# Substitutions in a minibinder against Jiulongibacter sediminis FliJ

The target was the flagellar FliJ protein of Jiulongibacter sediminis.

Target sequence: MRKINQTKRLINTAKVLRDRKSELEQAQNEVEYFLDVLNDLKTKTIGDSQKSLKVARFVQEFHHFQRLIKRLLQEDNDLHHDIAEDAQEKAMVDTETFGDVRYFKSEMKDFEKNYKEYKYKFRTFVADFDYLSDKVA

Starting minibinder sequence: MSKAEIKELKKYLFIGQMLIAYINIWKVVKYTNDKKLYKKYEKEFNKAAKKLNKLVSGDELDDTISLIKEIVNA

All structures were computed rather than measured, and every statement about binding is a prediction drawn from a modeled interface.

## 1. Y12P and I68R

The starting design served as the template. Y12, in binder helix 1, packed against target T7, K8 and I11, while I68, in helix 3, only grazed target I11. The sequence containing Y12P and I68R was predicted to bind far more loosely and was discarded. No reliable complex emerged. Proline may have disrupted the helix while removing the aromatic ring, or arginine may have suited the nonpolar surroundings of I11 poorly.

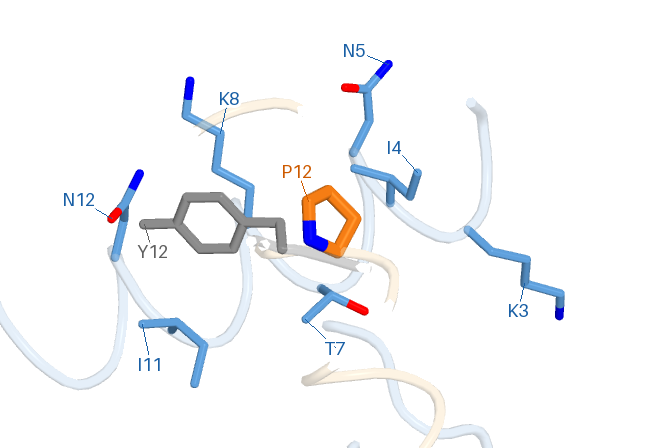
Y12P laid onto the template's pose near target T7, K8 and I11, with the old side chain gray, the new one orange and target residues blue. Dashes in these pictures mark polar contacts in a single prediction; the text counts only contacts that most of the models share.

## 2. L9F and E70Q

Binder L9, in helix 1, lay against target M1 and I4, and E70, in helix 3, formed a salt bridge with target R18. The L9F/E70Q variant was expected to keep about the template's affinity and was not adopted. F9 touched the same residues as leucine, while Q70 turned to target H80, packing against it and forming a backbone hydrogen bond. Binder L13 gained contact with target I4, and binder L67 lost target I11. These gains and losses may have offset each other.

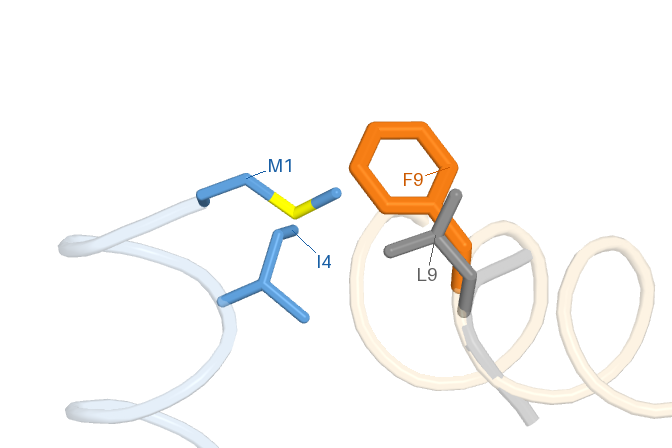
L9F beside target M1 and I4.

## 3. I15L and L67A

Binder I15, in helix 1, contacted target T7 and I11. L67, in helix 3, rested on target I11, A14, K15 and R18. The I15L/L67A variant was dropped, with much worse predicted binding. Its position on the target was uncertain. I15L was chemically conservative, so the likelier cause was the removal of leucine's bulk at position 67, although the pairing left this unproven.

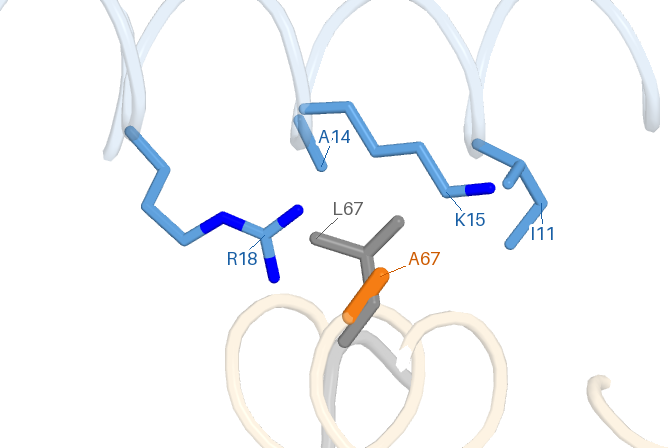
L67A with target I11, A14, K15 and R18.

## 4. L67A and A74G

L67A was next paired with a substitution at the binder's C-terminus, where A74 packed against target H80 and made a backbone hydrogen bond with target H81. The variant's predicted binding underperformed the template's, and it was set aside. Again, no dependable pose was obtained. Both substitutions removed nonpolar surface, and glycine may also have made the terminus more mobile.

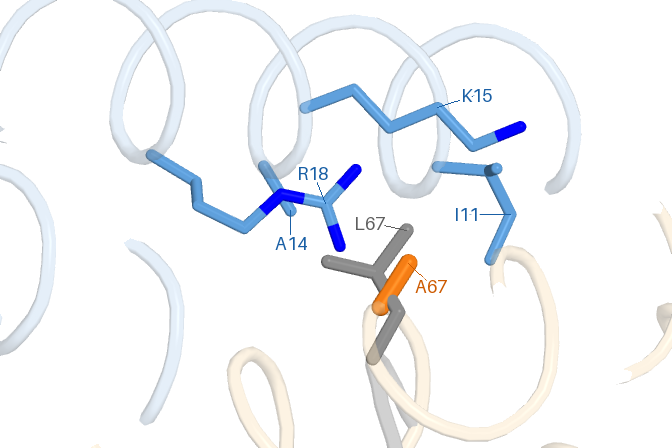
L67A facing target I11, A14, K15 and R18.

## 5. Y12V and V72Q

Binder Y12 covered target T7, K8 and I11, and V72, in helix 3, made a backbone hydrogen bond with target Q88. With the template as the baseline, Y12V and V72Q lowered predicted affinity and were not retained. The complex could not be modeled with confidence. Valine has less reach than tyrosine and favors helices only weakly, which may have mattered, but the share of V72Q was unknown.

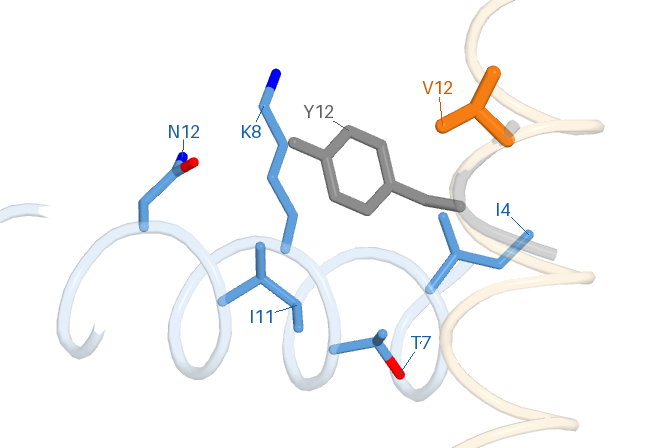
Y12V laid onto the template's pose near target T7, K8 and I11.

## 6. L67K

Binder L67, which contacted target I11, A14, K15 and R18, was replaced alone. For the L67K variant, binding was expected to be far weaker than the template's, so leucine stayed. No convincing binding pose remained. This single substitution established the sensitivity of position 67. Leucine probably suited the nonpolar patch formed by I11, A14 and the aliphatic stems of K15 and R18, whereas lysine brought a positive charge toward those basic residues.

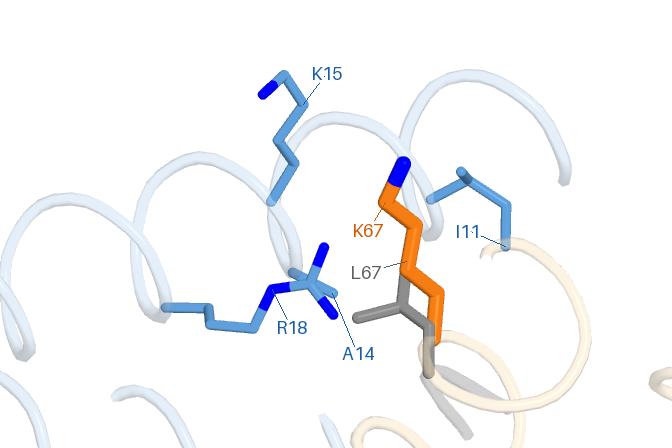
L67K among target I11, A14, K15 and R18.

## 7. L19N and I68R

Binder L19, in helix 1, packed against target L10, and I68 made only marginal contact with target I11. The sequence containing L19N and I68R was predicted to bind much more loosely and was rejected. The model gave no trustworthy interface. Both substitutions put polar groups beside hydrophobic target residues, where shedding water would probably be costly. I68R was shared with variant 1, but its own effect remained unresolved.

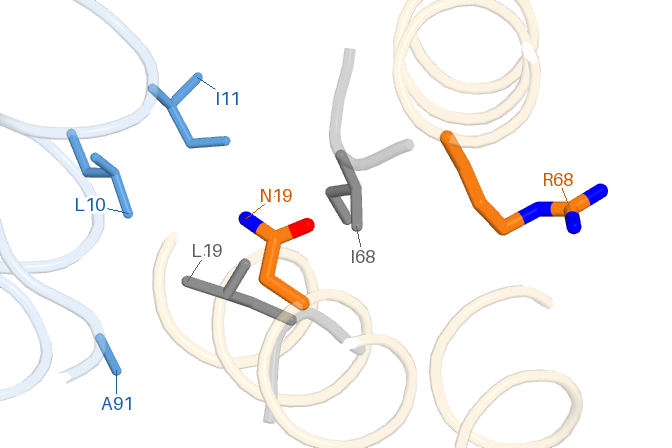
L19N and I68R laid onto the template's pose, with target L10, I11 and A91.

## 8. Y12H and L67A

These substitutions replaced binder Y12, which lay over target T7, K8 and I11, and binder L67, which spanned target I11, A14, K15 and R18. The Y12H/L67A variant was expected to lose a great deal of affinity and was not carried forward. It could not be placed reliably on the target. Histidine preserved a ring, though a smaller and more polar one. Since L67A had accompanied losses with other partners, the result said little about histidine itself.

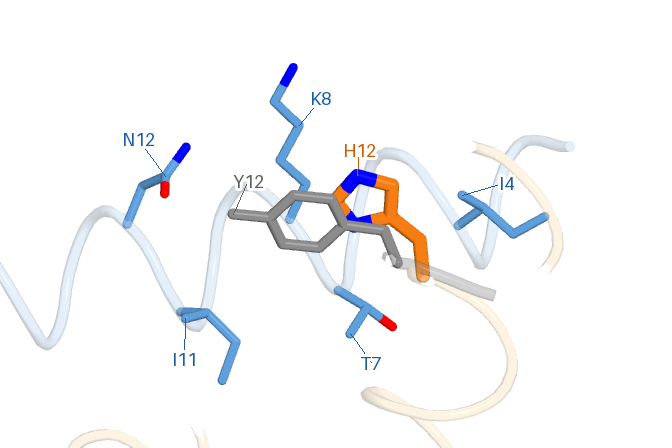
Y12H near target T7, K8 and I11.

## 9. I71A and A74P

Binder I71, near the end of helix 3, packed against target L10, A14 and I83. The terminal A74 touched target H80 and made a backbone hydrogen bond with target H81. The I71A/A74P variant had better predicted binding and was kept as the new template.

A71 still touched target L10 and gained a hydrogen bond between its backbone and that of target A84. P74 gave up the hydrogen bond to H81 but packed against H80, H81 and A84. A smaller residue at 71 may have let the helix end settle closer, while proline offered a rigid nonpolar ring at a terminus with little helix to disrupt. Neither substitution was tested separately.

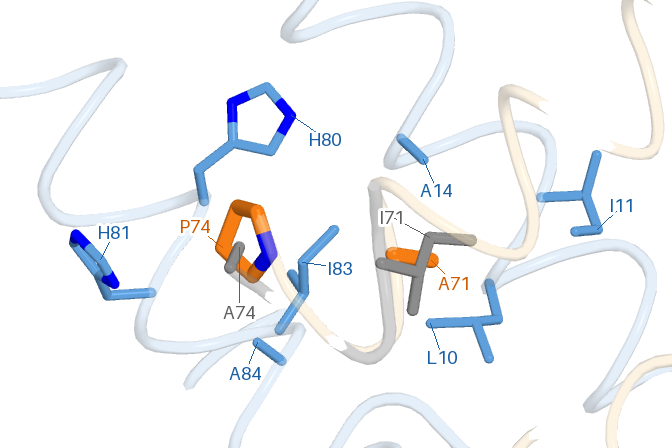
I71A and A74P with target L10, A14, H80, H81, I83 and A84.

## 10. T32S

Binder T32, in helix 1, had no persistent contact with the target. The T32S variant's predicted binding outperformed the template's, and it became the template, retaining I71A and A74P. S32 likewise stayed clear of the target, so the contacts did not explain the gain. An indirect effect on the binder's fold was possible.

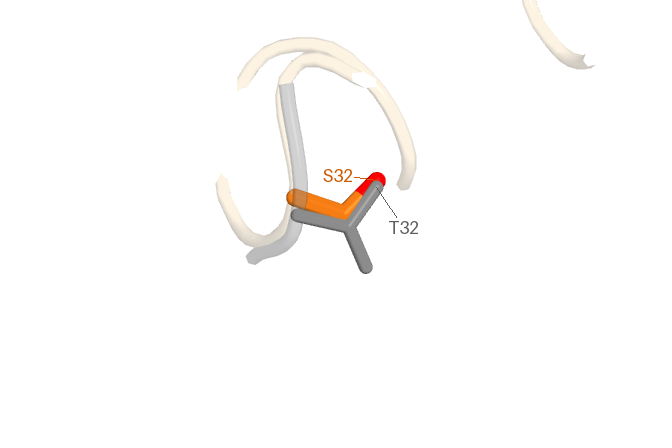
T32S, with no target residue close enough to be drawn.

## 11. L9D and E42L

Binder L9 packed against target M1 and I4, whereas E42, in helix 2, made no lasting target contact. With the template as the baseline, L9D and E42L greatly raised predicted affinity, and both were carried forward in the new template.

D9 retained only the contact with target I4, and L42 remained outside the interface, so direct contacts did not account for the improvement. Aspartate may have complemented the target's basic N-terminal region, although no salt bridge appeared. Alternatively, leucine may have stabilized helix 2. The credit belonged to the pair.

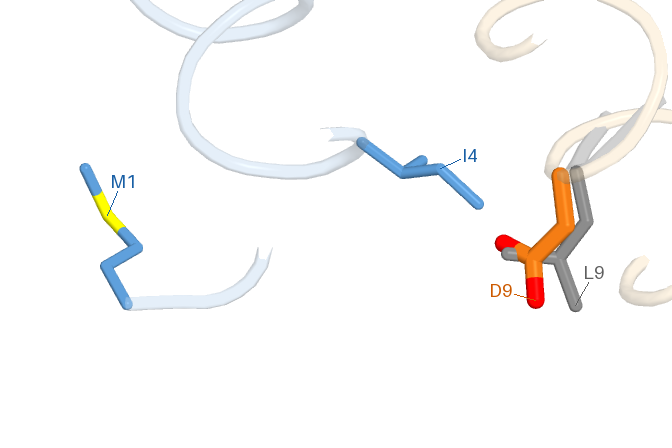
L9D beside target M1 and I4.

## 12. Y12W

In the current template, binder Y12 packed against target T7 and K8. For the Y12W variant, binding was expected to be on par with the template's, and tyrosine was retained. The larger ring also reached target I4 and I11, but binder I15 lost its contact with I11. The site thus accepted another large aromatic residue, which seemingly took over some of a neighbor's packing without a net benefit.

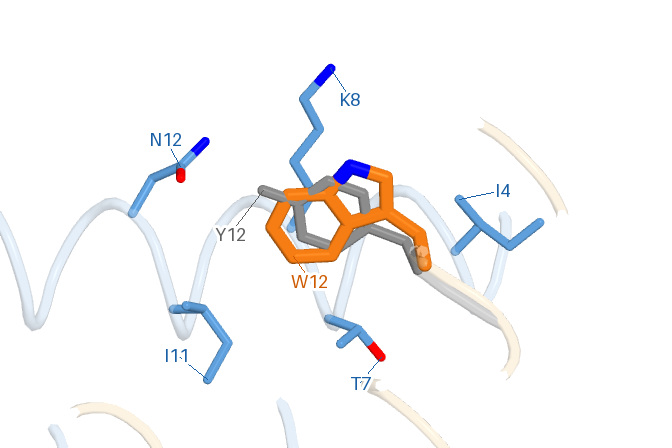
Y12W with target I4, T7, K8 and I11.

## 13. L13M and L67S

Binder L13, in helix 1, only brushed target I4, while L67 packed against target I11, A14, K15 and R18. The sequence containing L13M and L67S was predicted to bind far more loosely and was discarded. M13 remained peripheral, and S67 kept contact only with K15. New salt bridges joined binder D9 to target R2 and binder D63 to target K15, but apparently could not compensate. Lost hydrophobic packing at 67 was the likeliest explanation, in keeping with the earlier substitutions there.

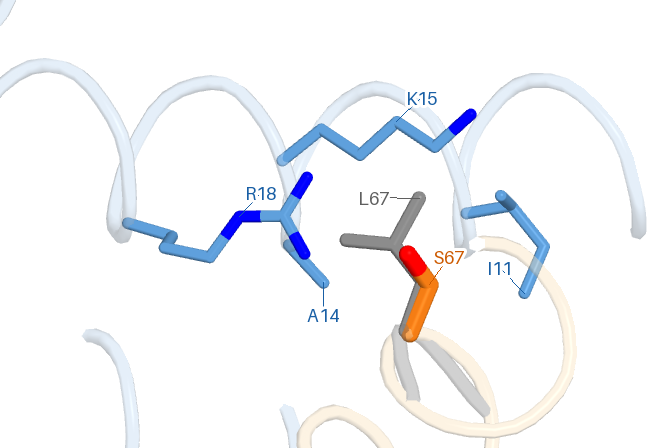
L67S facing target I11, A14, K15 and R18.

## 14. Y12E and V72H

Binder Y12 rested on target T7 and K8, and V72 formed a backbone hydrogen bond with target Q88. The Y12E/V72H variant was expected to lose much of the template's affinity and was set aside. No credible pose was found. Glutamate could in principle pair with K8, but it lacked the broad packing face of tyrosine or tryptophan. Histidine at 72 may also have disturbed the end of helix 3.

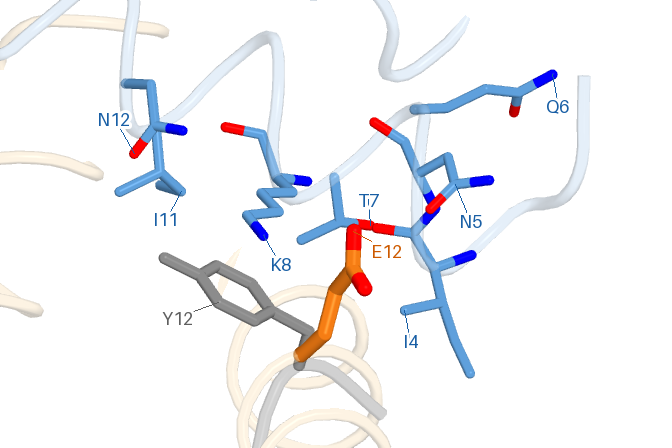
Y12E laid onto the template's pose near target T7, K8 and I11.

## 15. L13F and A71M

Binder L13 lay at the fringe of target I4, and A71 packed against target L10. The L13F/A71M variant was dropped, its predicted binding being far worse.

F13 made little target contact. M71 reached target L10, I11, A14, I83 and A87, and binder Y12 regained target I11. However, binder L19 lost target L10, binder I23 lost target A91, and the salt bridge from binder E70 to target R18 disappeared. Methionine may have wedged the surfaces apart, consistent with the earlier gain when this position became smaller, though L13F could also have contributed.

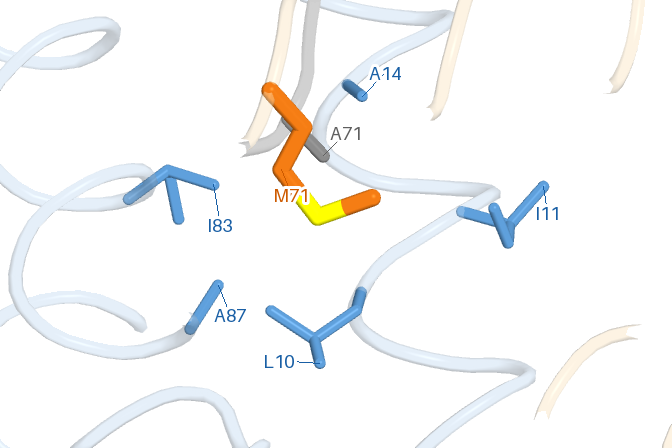
A71M among target L10, I11, A14, I83 and A87.

## 16. G16S

Binder G16, in helix 1, made only slight contact with target T7. The G16S variant's predicted binding paralleled the template's, and the substitution was not adopted. Serine packed against T7 and formed a hydrogen bond with it. There was evidently room for a small side chain, but the new bond may have done little more than replace bonds to water.

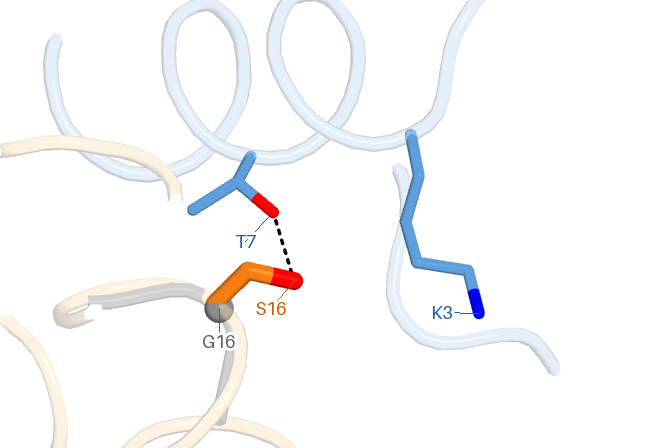
G16S near target K3 and T7.

## 17. L13A and I23A

Binder L13 grazed target I4, and I23, farther along helix 1, packed against target A91. With the template as the baseline, L13A and I23A sharply lowered predicted affinity and were rejected.

A13 stayed marginal, while A23 lost A91 and scarcely reached target A87 and Q88. Binder K27 gained a hydrogen bond to the backbone of target Q88, but binder A71 lost target L10. Shortening I23 probably loosened this end of the interface. L13 might also have mattered to the binder's fold, since every variant replacing it had fared much worse, always alongside another substitution.

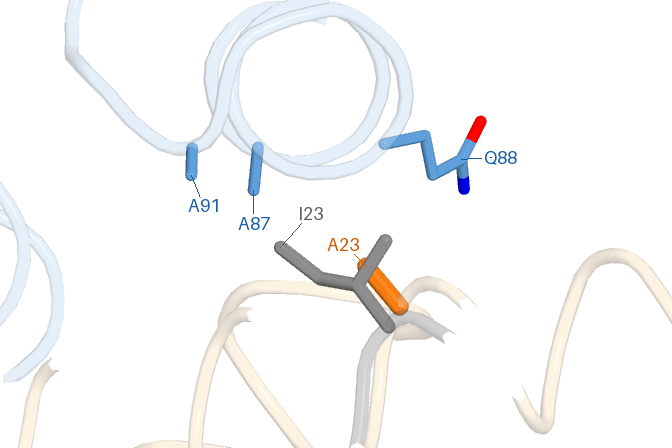
I23A with target A87, Q88 and A91.

## 18. L19T and D63E

Binder L19 packed against target L10, and D63, in helix 3, formed a salt bridge with target R18. For the L19T/D63E variant, binding was expected to be about as strong as the template's, which stayed in place. T19 only skimmed target L10 and I11. E63 bridged to target K15 instead of R18, and binder S66 gained a hydrogen bond to R18. Either these polar contacts offset the reduced packing, or L19 contributed only modestly, which would point toward I68R in variant 7.

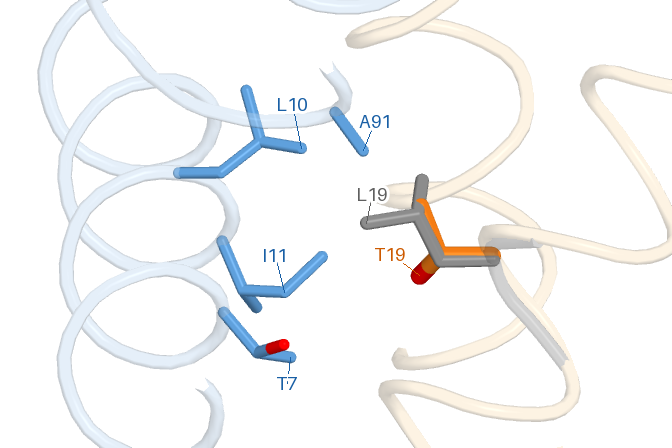
L19T near target T7, L10, I11 and A91.

## 19. Y12E and L67E

Binder Y12 packed against target T7 and K8, and L67 against target I11, A14, K15 and R18. The sequence containing Y12E and L67E was predicted to bind far more loosely and was not kept. No well-defined complex was obtained. Both glutamates were introduced near basic target residues, yet any charge attraction was apparently too little to replace the lost aromatic and aliphatic packing.

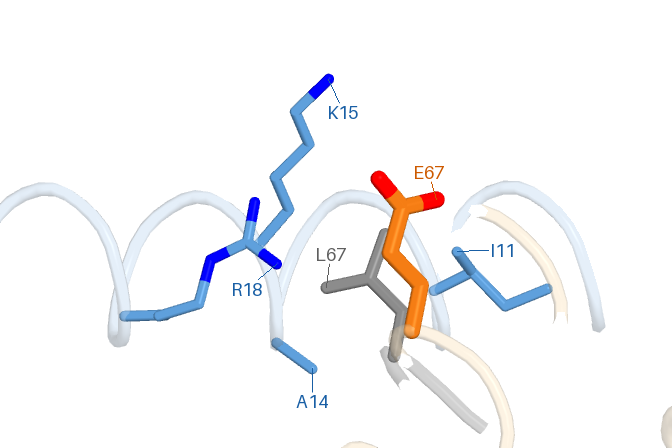
L67E with target I11, A14, K15 and R18.

## The best design and what the target favored

The best design was variant 11, which carried L9D, T32S, E42L, I71A and A74P. Its interface was modeled with confidence, and its predicted binding was far better than that of the starting design.

Final minibinder sequence: MSKAEIKEDKKYLFIGQMLIAYINIWKVVKYSNDKKLYKKYLKEFNKAAKKLNKLVSGDELDDTISLIKEAVNP

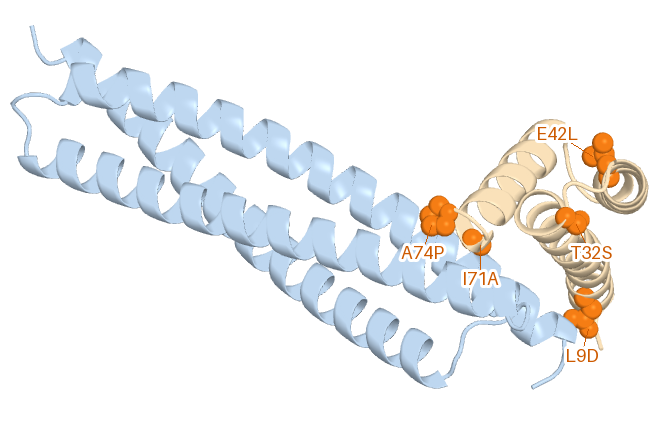
The whole final complex, with the target pale blue, the binder pale orange and side chains that differ from the start shown as orange spheres.

The predictions favored a hydrophobic surface against the target helix running from I4 to R18. Binder L67, over target I11, A14, K15 and R18, was the best-supported anchor: lysine alone was highly unfavorable, and every variant with alanine, serine or glutamate there fared worse. Position 12 appeared to need a large aromatic residue, tyrosine or tryptophan, against target T7 and K8, although the other replacements were tested only in pairs. Binder I15 and L19 extended this surface over target I11 and L10, and I23 and W26 reached target A91 and Q88.

At the binder's C-terminus, the predictions favored a small residue at 71 together with proline at 74, which packed against target H80, H81 and A84, while V72 kept its backbone hydrogen bond with target Q88. Acidic residues suited the margins, with binder D63 and E70 paired to target R18 and D9 near the target's N-terminus. Positions outside the interface also merited attention, as T32S showed.

The predictions argued against charged or small residues at the anchors and, less firmly, against arginine at 68, added bulk at 71 and truncation of I23. Extra local contacts brought no predicted advantage when packing elsewhere was lost.